Shaping a minibinder against a HEPN domain protein

The target is a HEPN domain-containing protein from Thermoplasmatales, an order of archaea. The sequence used here may cover just one domain.

Target sequence: MVTYLDEDEYARWMSNAKYTLKSAENDKSAEFYNWACFKAQQATEYAVKAYIRGTGSDSFGHSVSLLLNKAGFDKNLVNIAKVLDKYYIPTRYTDAWTEGVPEDYYTLDEANEAIANAGIIIEEVESKWKSLKKE

The site spans several helices and neighbouring loops, mixing aromatic side chains with charged and polar ones. The binder is a 77-residue miniprotein with two main helices.

Starting binder: SLSRKEKREIYYELQFGEMELMYEYDDAREAVEEAESSNGEDGDDPESDDAIRNYENARRLYAAFQAITDEVAKELA

Co-folded model of the target and the binder:
């Protein structure tokens, strides 16, 4: 049962999510497909955290699929998010980027899929949040 | 003047900086959450005040850098 919603916290995280997704689209247009994929993952992470934080729960972790599962979202959405989990880059992985140019390993198709999946997840989060506010 | 290729190389390096600031922002936010959970509704705890100040500074720095890199990306698209 949710009896109190923190709308300011939700709005802060969701605004960051949407800004980050727009940044991902800009990177894709500039042909930086690796960064587009990374920012698509980050945008969805922020969006799901907006929901979790808005309902008063802790939002630790960087796996979008685990966060969605914790928040009780549909299994189909959780599975879509698993595609995005591949694009998370841990802060301590600088050596993983020294052996190649990351942009050479990513494609337009991957960036398109990542951004589309992020859009789907953000829309579902917004829908579920709106349903809570009606109750 | 810088070629398009040189601008793209510089932008790519700037994105590593943006990523580091994003992680610092995330860490600062988690520190606020931990301080709030440990202290409840304690508004005068110096540890919570430090965490909040650090979070606000990280947020502003990250947002400023995002604005810069987004303008560069638009120039390169």
């Amino acid at each position: 049962m949710v009896t109190y919603l923190d709308e300011d916290e939700y709005a802060r995280w969701m605004s960051n999510a949407k800004y980050t997704l727009k940044s991902a689209e800009n990177d894709k247009s500039a042909e930086f497909y690796n960064w587009a994929c990374f920012k698509a993952q980050q945008a969805t992470e922020y969006a799901v955290k907006a929901y979790i934080r808005g309902t008063g729960s802790d939002s630790f972790g960087h796996s979008v699929s685990l966060l969605l599962n914790k928040a009780g979202f549909d299994k189909n959405l959780v599975n879509i998010a698993k595609v995005l989990d591949k694009y998370y880059i841990p802060t301590r992985y600088t050596d993983a980027w020294t052996e190649g140019v990351p942009e050479d390993y990513y494609t337009l198709d991957e960036a398109n899929e990542a951004i589309a999946n992020a859009g789907i997840i953000i829309e579902e989060v917004e829908s579920k949040w709106k349903s809570l506010k009606k109750e | 003047s810088l070629s398009r290729k040189e601008k793209r190389e510089i932008y790519y390096e700037l994105q590593f900086g943006e990523m580091e600031l994003m992680y610092e922002y995330d860490d600062a936010r988690e520190a606020v959450e931990e301080a709030e959970s440990s202290n409840g509704e304690d508004g005068d705890d110096p540890e919570s005040d430090d965490a909040i100040r650090n979070y606000e500074n990280a947020r502003r720095l990250y947002a400023a850098f995002q604005a810069i890199t987004d303008e560069v990306a638009k120039e390169l698209a």

All structures and effects on binding described here are inferred by computation, not observed in experiments. In each round, a script makes substitutions in the baseline, the best design so far. Substitutions always refer to the binder, which starts out with no reliable placement on the target.

Q: In round 1, what does Asp26→Arg + Arg29→Glu + Asp70→Gln do?

A: Predicted binding is about unchanged, and the starting design stays. Two charges reverse on the binder's first helix and one disappears from its second. Neither version has a dependable bound structure from which to read contacts.

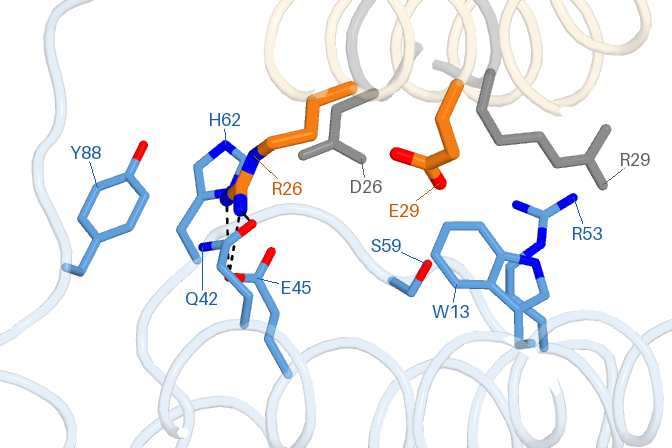
Asp26→Arg and Arg29→Glu near target Trp13, Glu45 and Arg53, with old side chains in gray, new ones in orange and target residues in blue. Only one of the repeated predictions is pictured each time, with dashes for its possible hydrogen bonds; the discussion ignores those that don't recur across predictions.

Q: How does Gln15→Phe + Glu33→Met fare in round 2?

A: It is predicted to be damaging and is dropped. Two polar side chains on the first helix become hydrophobic, but the binder's position remains too uncertain to say why that hurts.

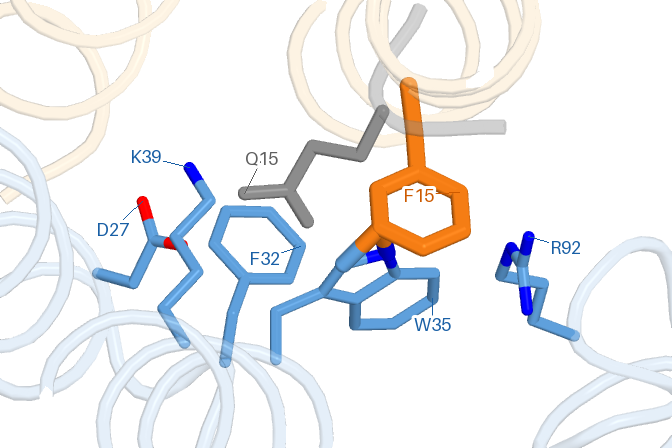
Gln15→Phe with target Phe32, Trp35 and Lys39.

Q: What comes of Phe16→Met + Glu18→Asp + Tyr23→Arg in round 3?

A: Predicted affinity decreases, so the baseline holds. The first helix gives up two aromatic rings, shortens an acid and gains a positive charge, with no trustworthy contacts to explain the decline.

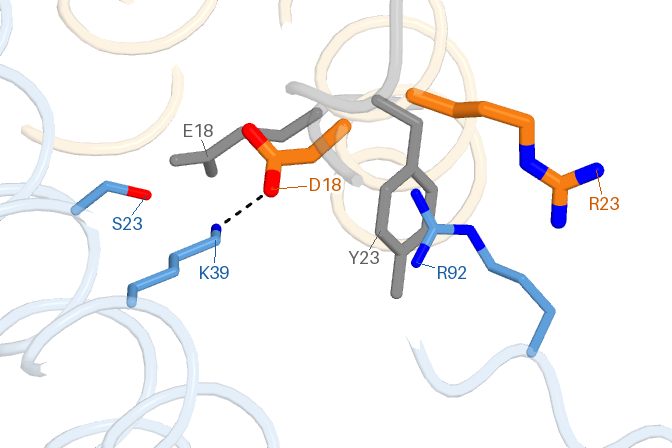
Tyr23→Arg and Glu18→Asp near target Ser23, Lys39 and Arg92, with the old binder overlaid on the new pose.

Q: Round 4 brings Tyr23→Glu + Glu34→Pro + Ala77→Ile. What happens?

A: The modelled interaction gets weaker, and the set is discarded. Proline lacks the backbone hydrogen that helices rely on and may disturb the first helix. Without a settled complex, though, the lost ring at binder position 23 or the larger terminal residue could equally matter.

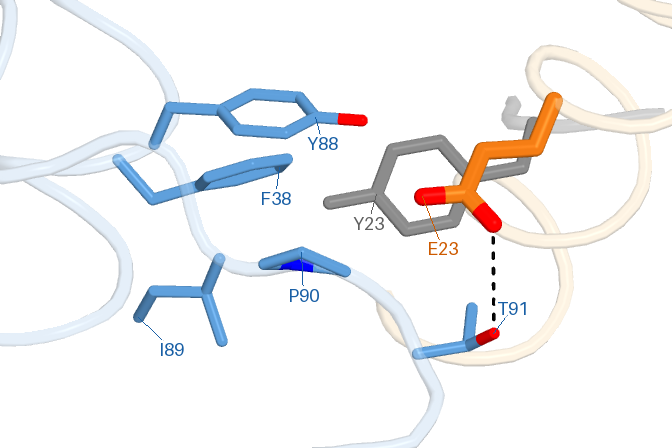
Tyr23→Glu with target Phe38, Tyr88 and Ile89.

Q: What about Tyr11→Phe + Glu20→Ile in round 5?

A: Predicted binding is reduced, and neither is kept. The first helix loses a hydroxyl and a charge, and the greasier binder still finds no definite place on the target.

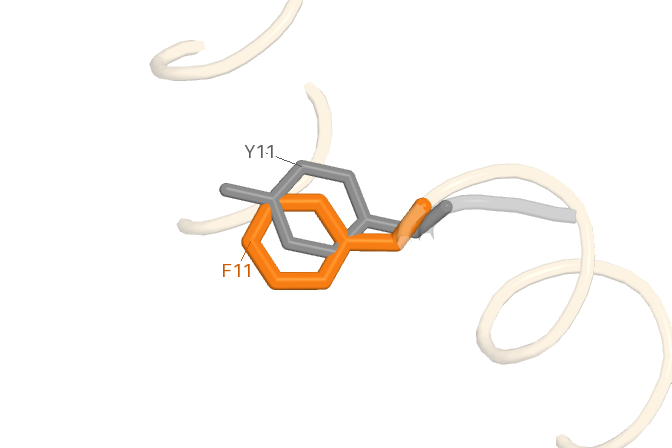
Tyr11→Phe, with the old binder overlaid on the new pose and no target residue near enough to draw.

Q: Where does Tyr23→Glu + Glu34→Phe + Glu56→His lead in round 6?

A: It is predicted to be roughly neutral, leaving the baseline in place. None of the new residues, two on the first helix and one on the second, keeps a consistent contact with the target. Binder Glu23 also appeared in round 4, so the differing outcomes presumably reflect its companions.

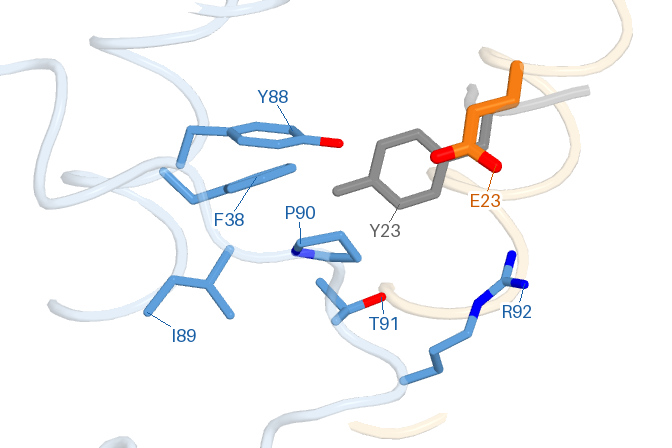
Tyr23→Glu beside target Phe38, Tyr88 and Arg92.

Q: What is the effect of Gln15→Asn + Tyr23→Phe in round 7?

A: The pair is predicted to be tolerated, about level with the baseline, and is not adopted. Contacts along the first helix do become readable. Binder Asn15 rests against target Trp35 and hydrogen-bonds to target Lys39, while binder Phe23 meets target Tyr88. Plausible contacts alone do not guarantee a better design.

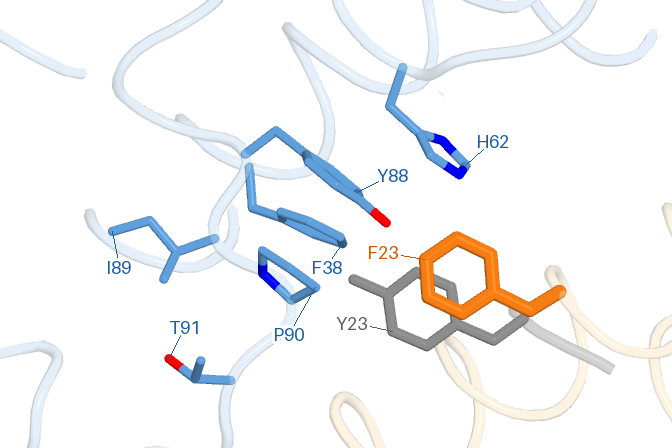
Tyr23→Phe among target Phe38, Tyr88 and Ile89.

Q: In round 8, how does Glu18→Asp + Glu33→Phe turn out?

A: It is predicted to be deleterious and is set aside. One first-helix acid shortens and another becomes aromatic, but the docking is too doubtful to reveal a cause.

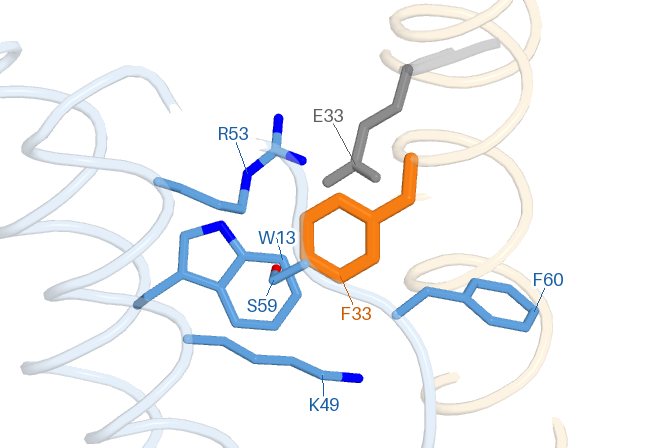
Glu33→Phe near target Arg53, Ser59 and Phe60.

Q: What does round 9 show for Tyr11→Leu + Tyr12→Trp?

A: Predicted affinity decreases, so both tyrosines stay. These first-helix neighbours lose their hydroxyls as one shrinks and the other grows. No reliable contacts tell their effects apart.

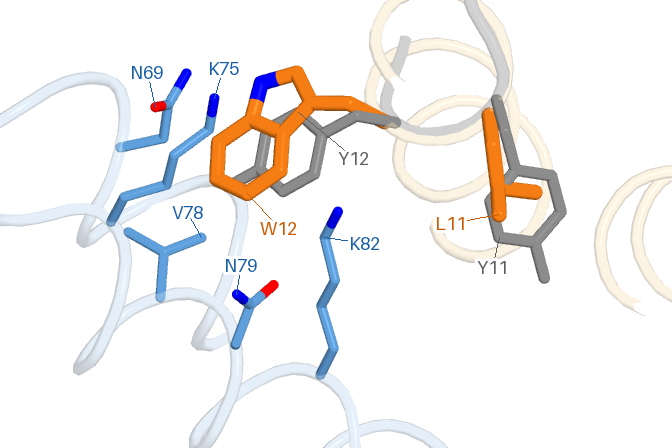
Tyr12→Trp and Tyr11→Leu near target Lys75, Val78 and Lys82, with the old binder overlaid on the new pose.

Q: Round 10 tries Arg8→Tyr + Asp70→His. With what result?

A: The modelled interaction gets weaker, and the starting design remains. Each helix trades a charged side chain for a ring, but with the complex unresolved, the reason is unknown.

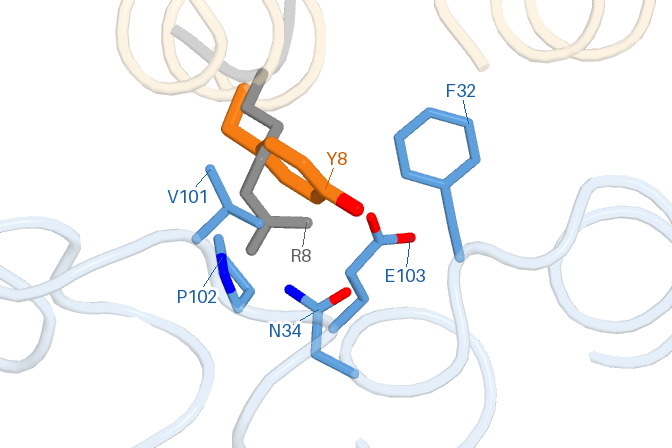
Arg8→Tyr near target Phe32, Pro102 and Glu103, with the old binder overlaid on the new pose.

Q: How does Gln15→Asn + Arg59→His fare in round 11?

A: Predicted binding is improved, and this becomes the baseline. The binder now has a defined position. Its Asn15, one carbon shorter than glutamine, again lies against target Trp35 and hydrogen-bonds to target Lys39. On the second helix, His59 only grazes target Arg12 and Asn16.

Asn15 made the same contacts in round 7 without a gain, so it cannot simply take the credit. Removing a positive charge near target Arg12 may help. So may retaining binder Tyr23, which hydrogen-bonds to the backbone of target Ile89, something a phenylalanine side chain cannot do.

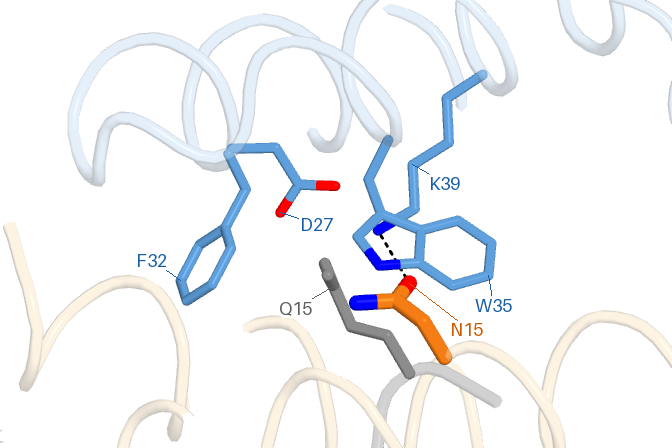
Gln15→Asn with target Asp27, Phe32, Trp35 and Lys39.

Q: What follows from Glu13→Gln + Met19→Phe in round 12?

A: The pair is predicted to be damaging and is not kept. In the baseline's first helix, Glu13 has no lasting target contact, while Met19 leans on target Phe38. The variant loses its clear placement. A rigid ring may fit poorly where flexible methionine did, although the lost charge could also contribute.

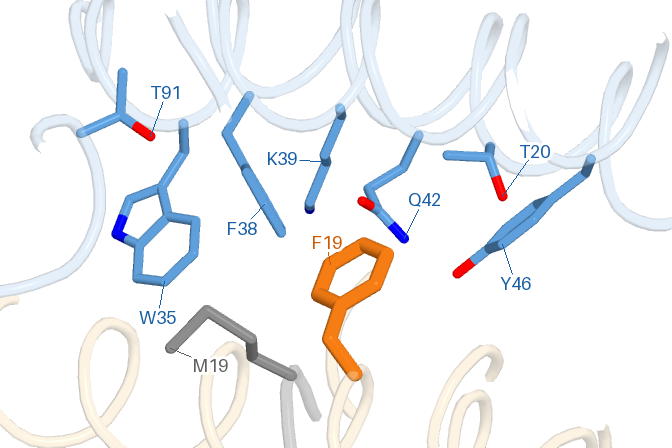
Met19→Phe among target Trp35, Phe38 and Gln42.

Q: In round 13, what does Asn15→Trp + Tyr23→Val do?

A: Predicted binding is sharply reduced, and the baseline stands. Bulky tryptophan replaces the small amide beside target Trp35 and Lys39. Valine has neither the ring that met target Tyr88 nor a hydroxyl for the backbone of target Ile89. Crowding at one spot and a gap at the other could explain why the binder no longer docks reliably.

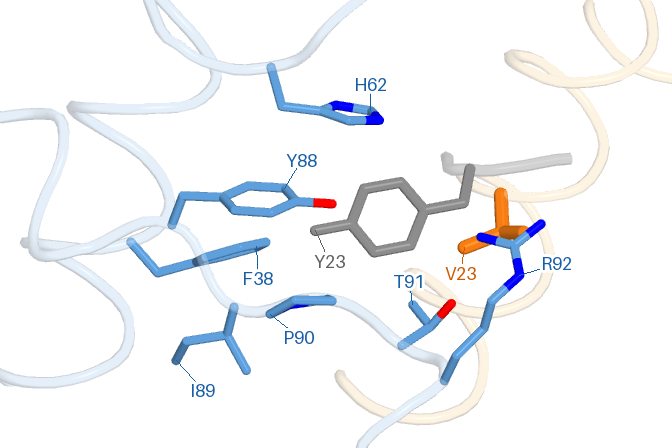
Tyr23→Val near target Phe38, Tyr88 and Ile89, with the variant overlaid on the earlier pose.

Q: What about Glu18→Lys + Asp26→Leu + Ala67→Val in round 14?

A: The modelled interaction gets much weaker, so all three are dropped. Binder Asp26 had formed salt bridges with target Lys49 and Arg53, despite the nearby negative charge of target Glu45. Binder Glu18 and Ala67 only brushed target Lys39 and Tyr19, respectively. The variant has no settled position. Losing the bridges is a likely cause, though the new lysine might also repel target Lys39.

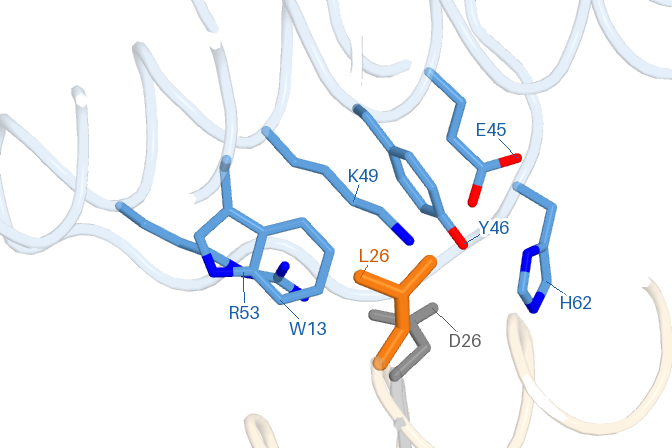
Asp26→Leu near target Glu45, Lys49 and Arg53, with the variant overlaid on the earlier pose.

Q: Round 15 brings Glu18→Met + Met22→Gln. What happens?

A: Predicted affinity decreases steeply, and the pair is discarded. Binder Glu18 hardly reached target Lys39, but binder Met22 nestled against target Gln42 and Tyr46. The bound arrangement now becomes uncertain. Polar glutamine may be a poor stand-in for methionine against that ring, though its effect is not isolated.

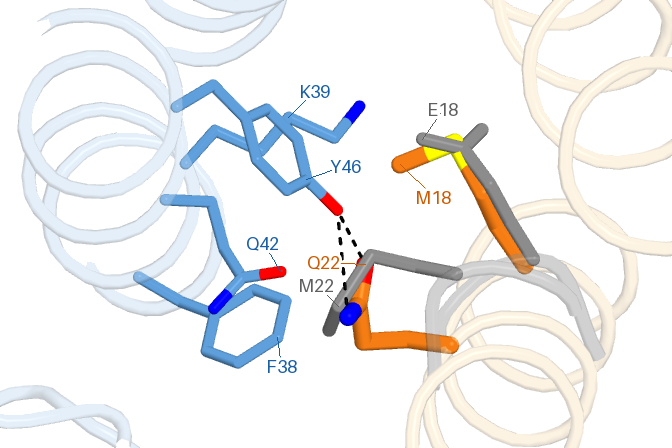
Met22→Gln and Glu18→Met with target Phe38, Lys39, Gln42 and Tyr46.

Q: Where does Tyr12→Ala + Ala73→Glu lead in round 16?

A: It is predicted to be deleterious, and the baseline holds. Binder Tyr12 lay against target Trp35, Trp97 and Pro102, whereas alanine just skims Trp35. On the second helix, Glu73 replaces faint contacts with a hydrogen bond to target Ser23 and a salt bridge to target Lys39, but sits near the like-charged target Asp27.

Elsewhere, binder Arg4 engages the target from Ala30 to Phe32, and binder Tyr11 loses its hydrogen bond to target Asp27. The new contacts apparently fail to repay the losses.

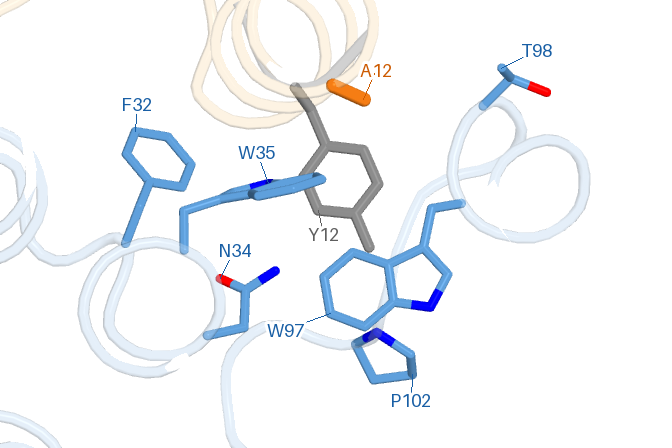
Tyr12→Ala beside target Trp35, Trp97 and Pro102.

Q: What comes of Phe16→Ile + Glu18→Leu + Glu33→Tyr in round 17?

A: The modelled interaction gets much stronger, and all three first-helix substitutions enter the baseline. Binder Ile16 sits against target Trp35 as phenylalanine did, and Leu18 remains at the fringe of target Lys39. Binder Glu33 had a salt bridge to target Arg53 and a hydrogen bond to target Ser59, but lay close to the negative target Asp58. Tyrosine instead rests on the target loop at Ser57 and Asp58.

Other binder residues gain too: the Met22 backbone hydrogen-bonds to target Tyr46, Tyr25 presses against target Asn16, and Asp26 against target Lys49. Relief of charge repulsion may let the helix seat more closely, but no single substitution can be credited.

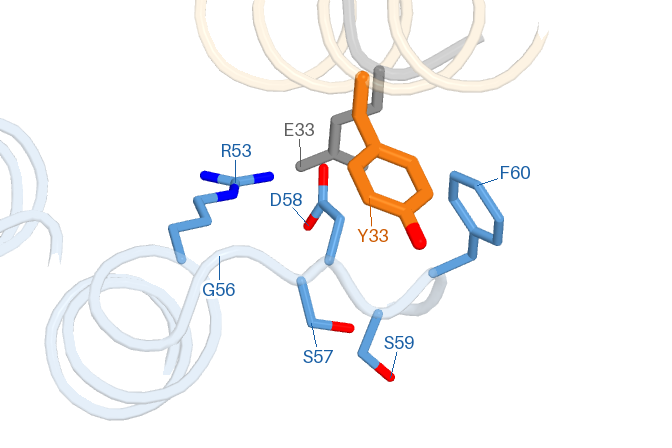
Glu33→Tyr with target Arg53, Ser57, Asp58 and Ser59.

Q: In round 18, how does Arg8→Glu + Arg29→Tyr + Leu76→Ile turn out?

A: It is predicted to be severely damaging and is dropped. Binder positions 8 and 76, on different helices, still touch target Phe32, but Glu8 lacks arginine's salt bridge to target Glu103 and its hydrogen bond to the backbone of target Ala30. Binder Tyr29 stays against target Trp13 and Arg53 but forfeits the salt bridge to target Glu9. Packing elsewhere shows both gains and losses, so the missing charge pairs seem the likeliest explanation.

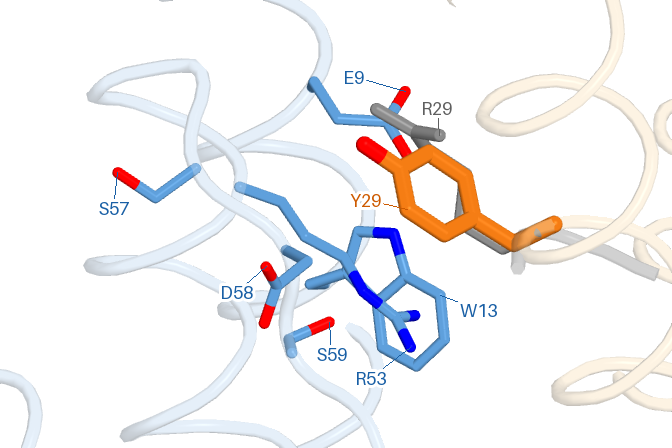
Arg29→Tyr near target Glu9, Trp13 and Arg53.

Q: What is the effect of Tyr25→Ser + Arg29→Ser in round 19?

A: Predicted binding is greatly reduced, and neither is kept. On the first helix, Tyr25 covered target Trp13 and Asn16 and hydrogen-bonded to the latter, while serine holds no lasting contact. Binder Ser29 still meets target Trp13 but loses target Glu9 and Arg53. The binder also loses the bridge from Asp26 to target Arg53 and the bond from Met22 to target Tyr46. Serine is probably too short for this stretch, and new contacts toward the binder's C-terminus do not compensate.

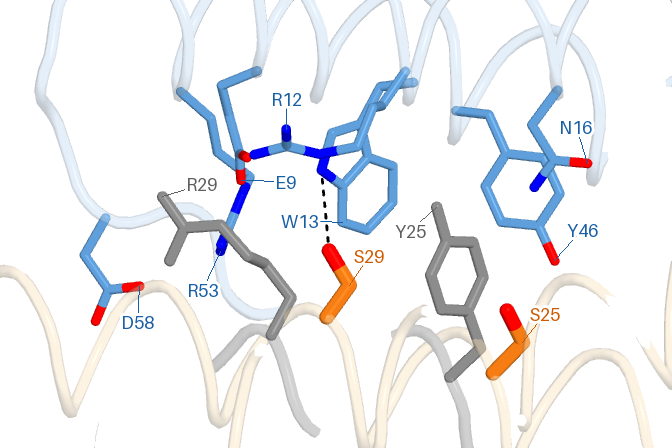
Arg29→Ser and Tyr25→Ser with target Glu9, Trp13, Asn16 and Arg53.

The best design overall comes from round 17 and carries Gln15→Asn + Phe16→Ile + Glu18→Leu + Glu33→Tyr + Arg59→His. Its predicted binding is greatly improved over the start, and its interface is modelled with confidence.

Final binder: SLSRKEKREIYYELNIGLMELMYEYDDAREAVYEAESSNGEDGDDPESDDAIRNYENAHRLYAAFQAITDEVAKELA

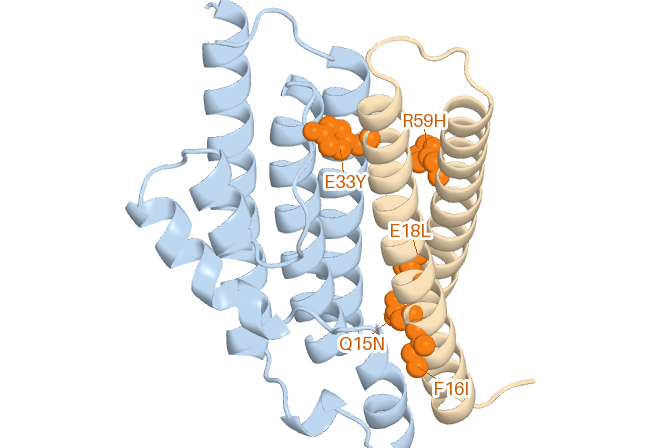
The whole final complex, with the target in pale blue, the binder in pale orange and side chains that differ from the start as orange spheres.

So what does this target want from a binder? The predictions favor a long first helix that carries most of the interface. Early in that helix, they favor aromatic Tyr12, compact polar Asn15 and hydrophobic Ile16 around target Trp35, with binder Tyr11 hydrogen-bonding to target Asp27 and Lys39. In the middle, they favor flexible Met19 and Met22 against target Phe38 and Tyr46, respectively. Next come binder Tyr23 and Tyr25, which combine ring packing with hydrogen bonds to target Ile89 and Asn16, and Tyr33, an uncharged ring beside target Asp58.

The predictions also favor matched charges: binder Arg8 with target Glu103, binder Arg29 with target Glu9, binder Asp26 with target Lys49 and Arg53, and binder Glu30 with that same lysine. The second helix adds support through Tyr55, Tyr62, Gln66, Asp70 and Leu76.

Because substitutions always came in groups, preferences at single positions remain inferences. With that caution, the predictions argue against large rings at binder positions 15 and 19, a polar replacement for Met22, small residues in place of Tyr12, Tyr23 or Tyr25, and removing the charges at positions 8, 26 and 29.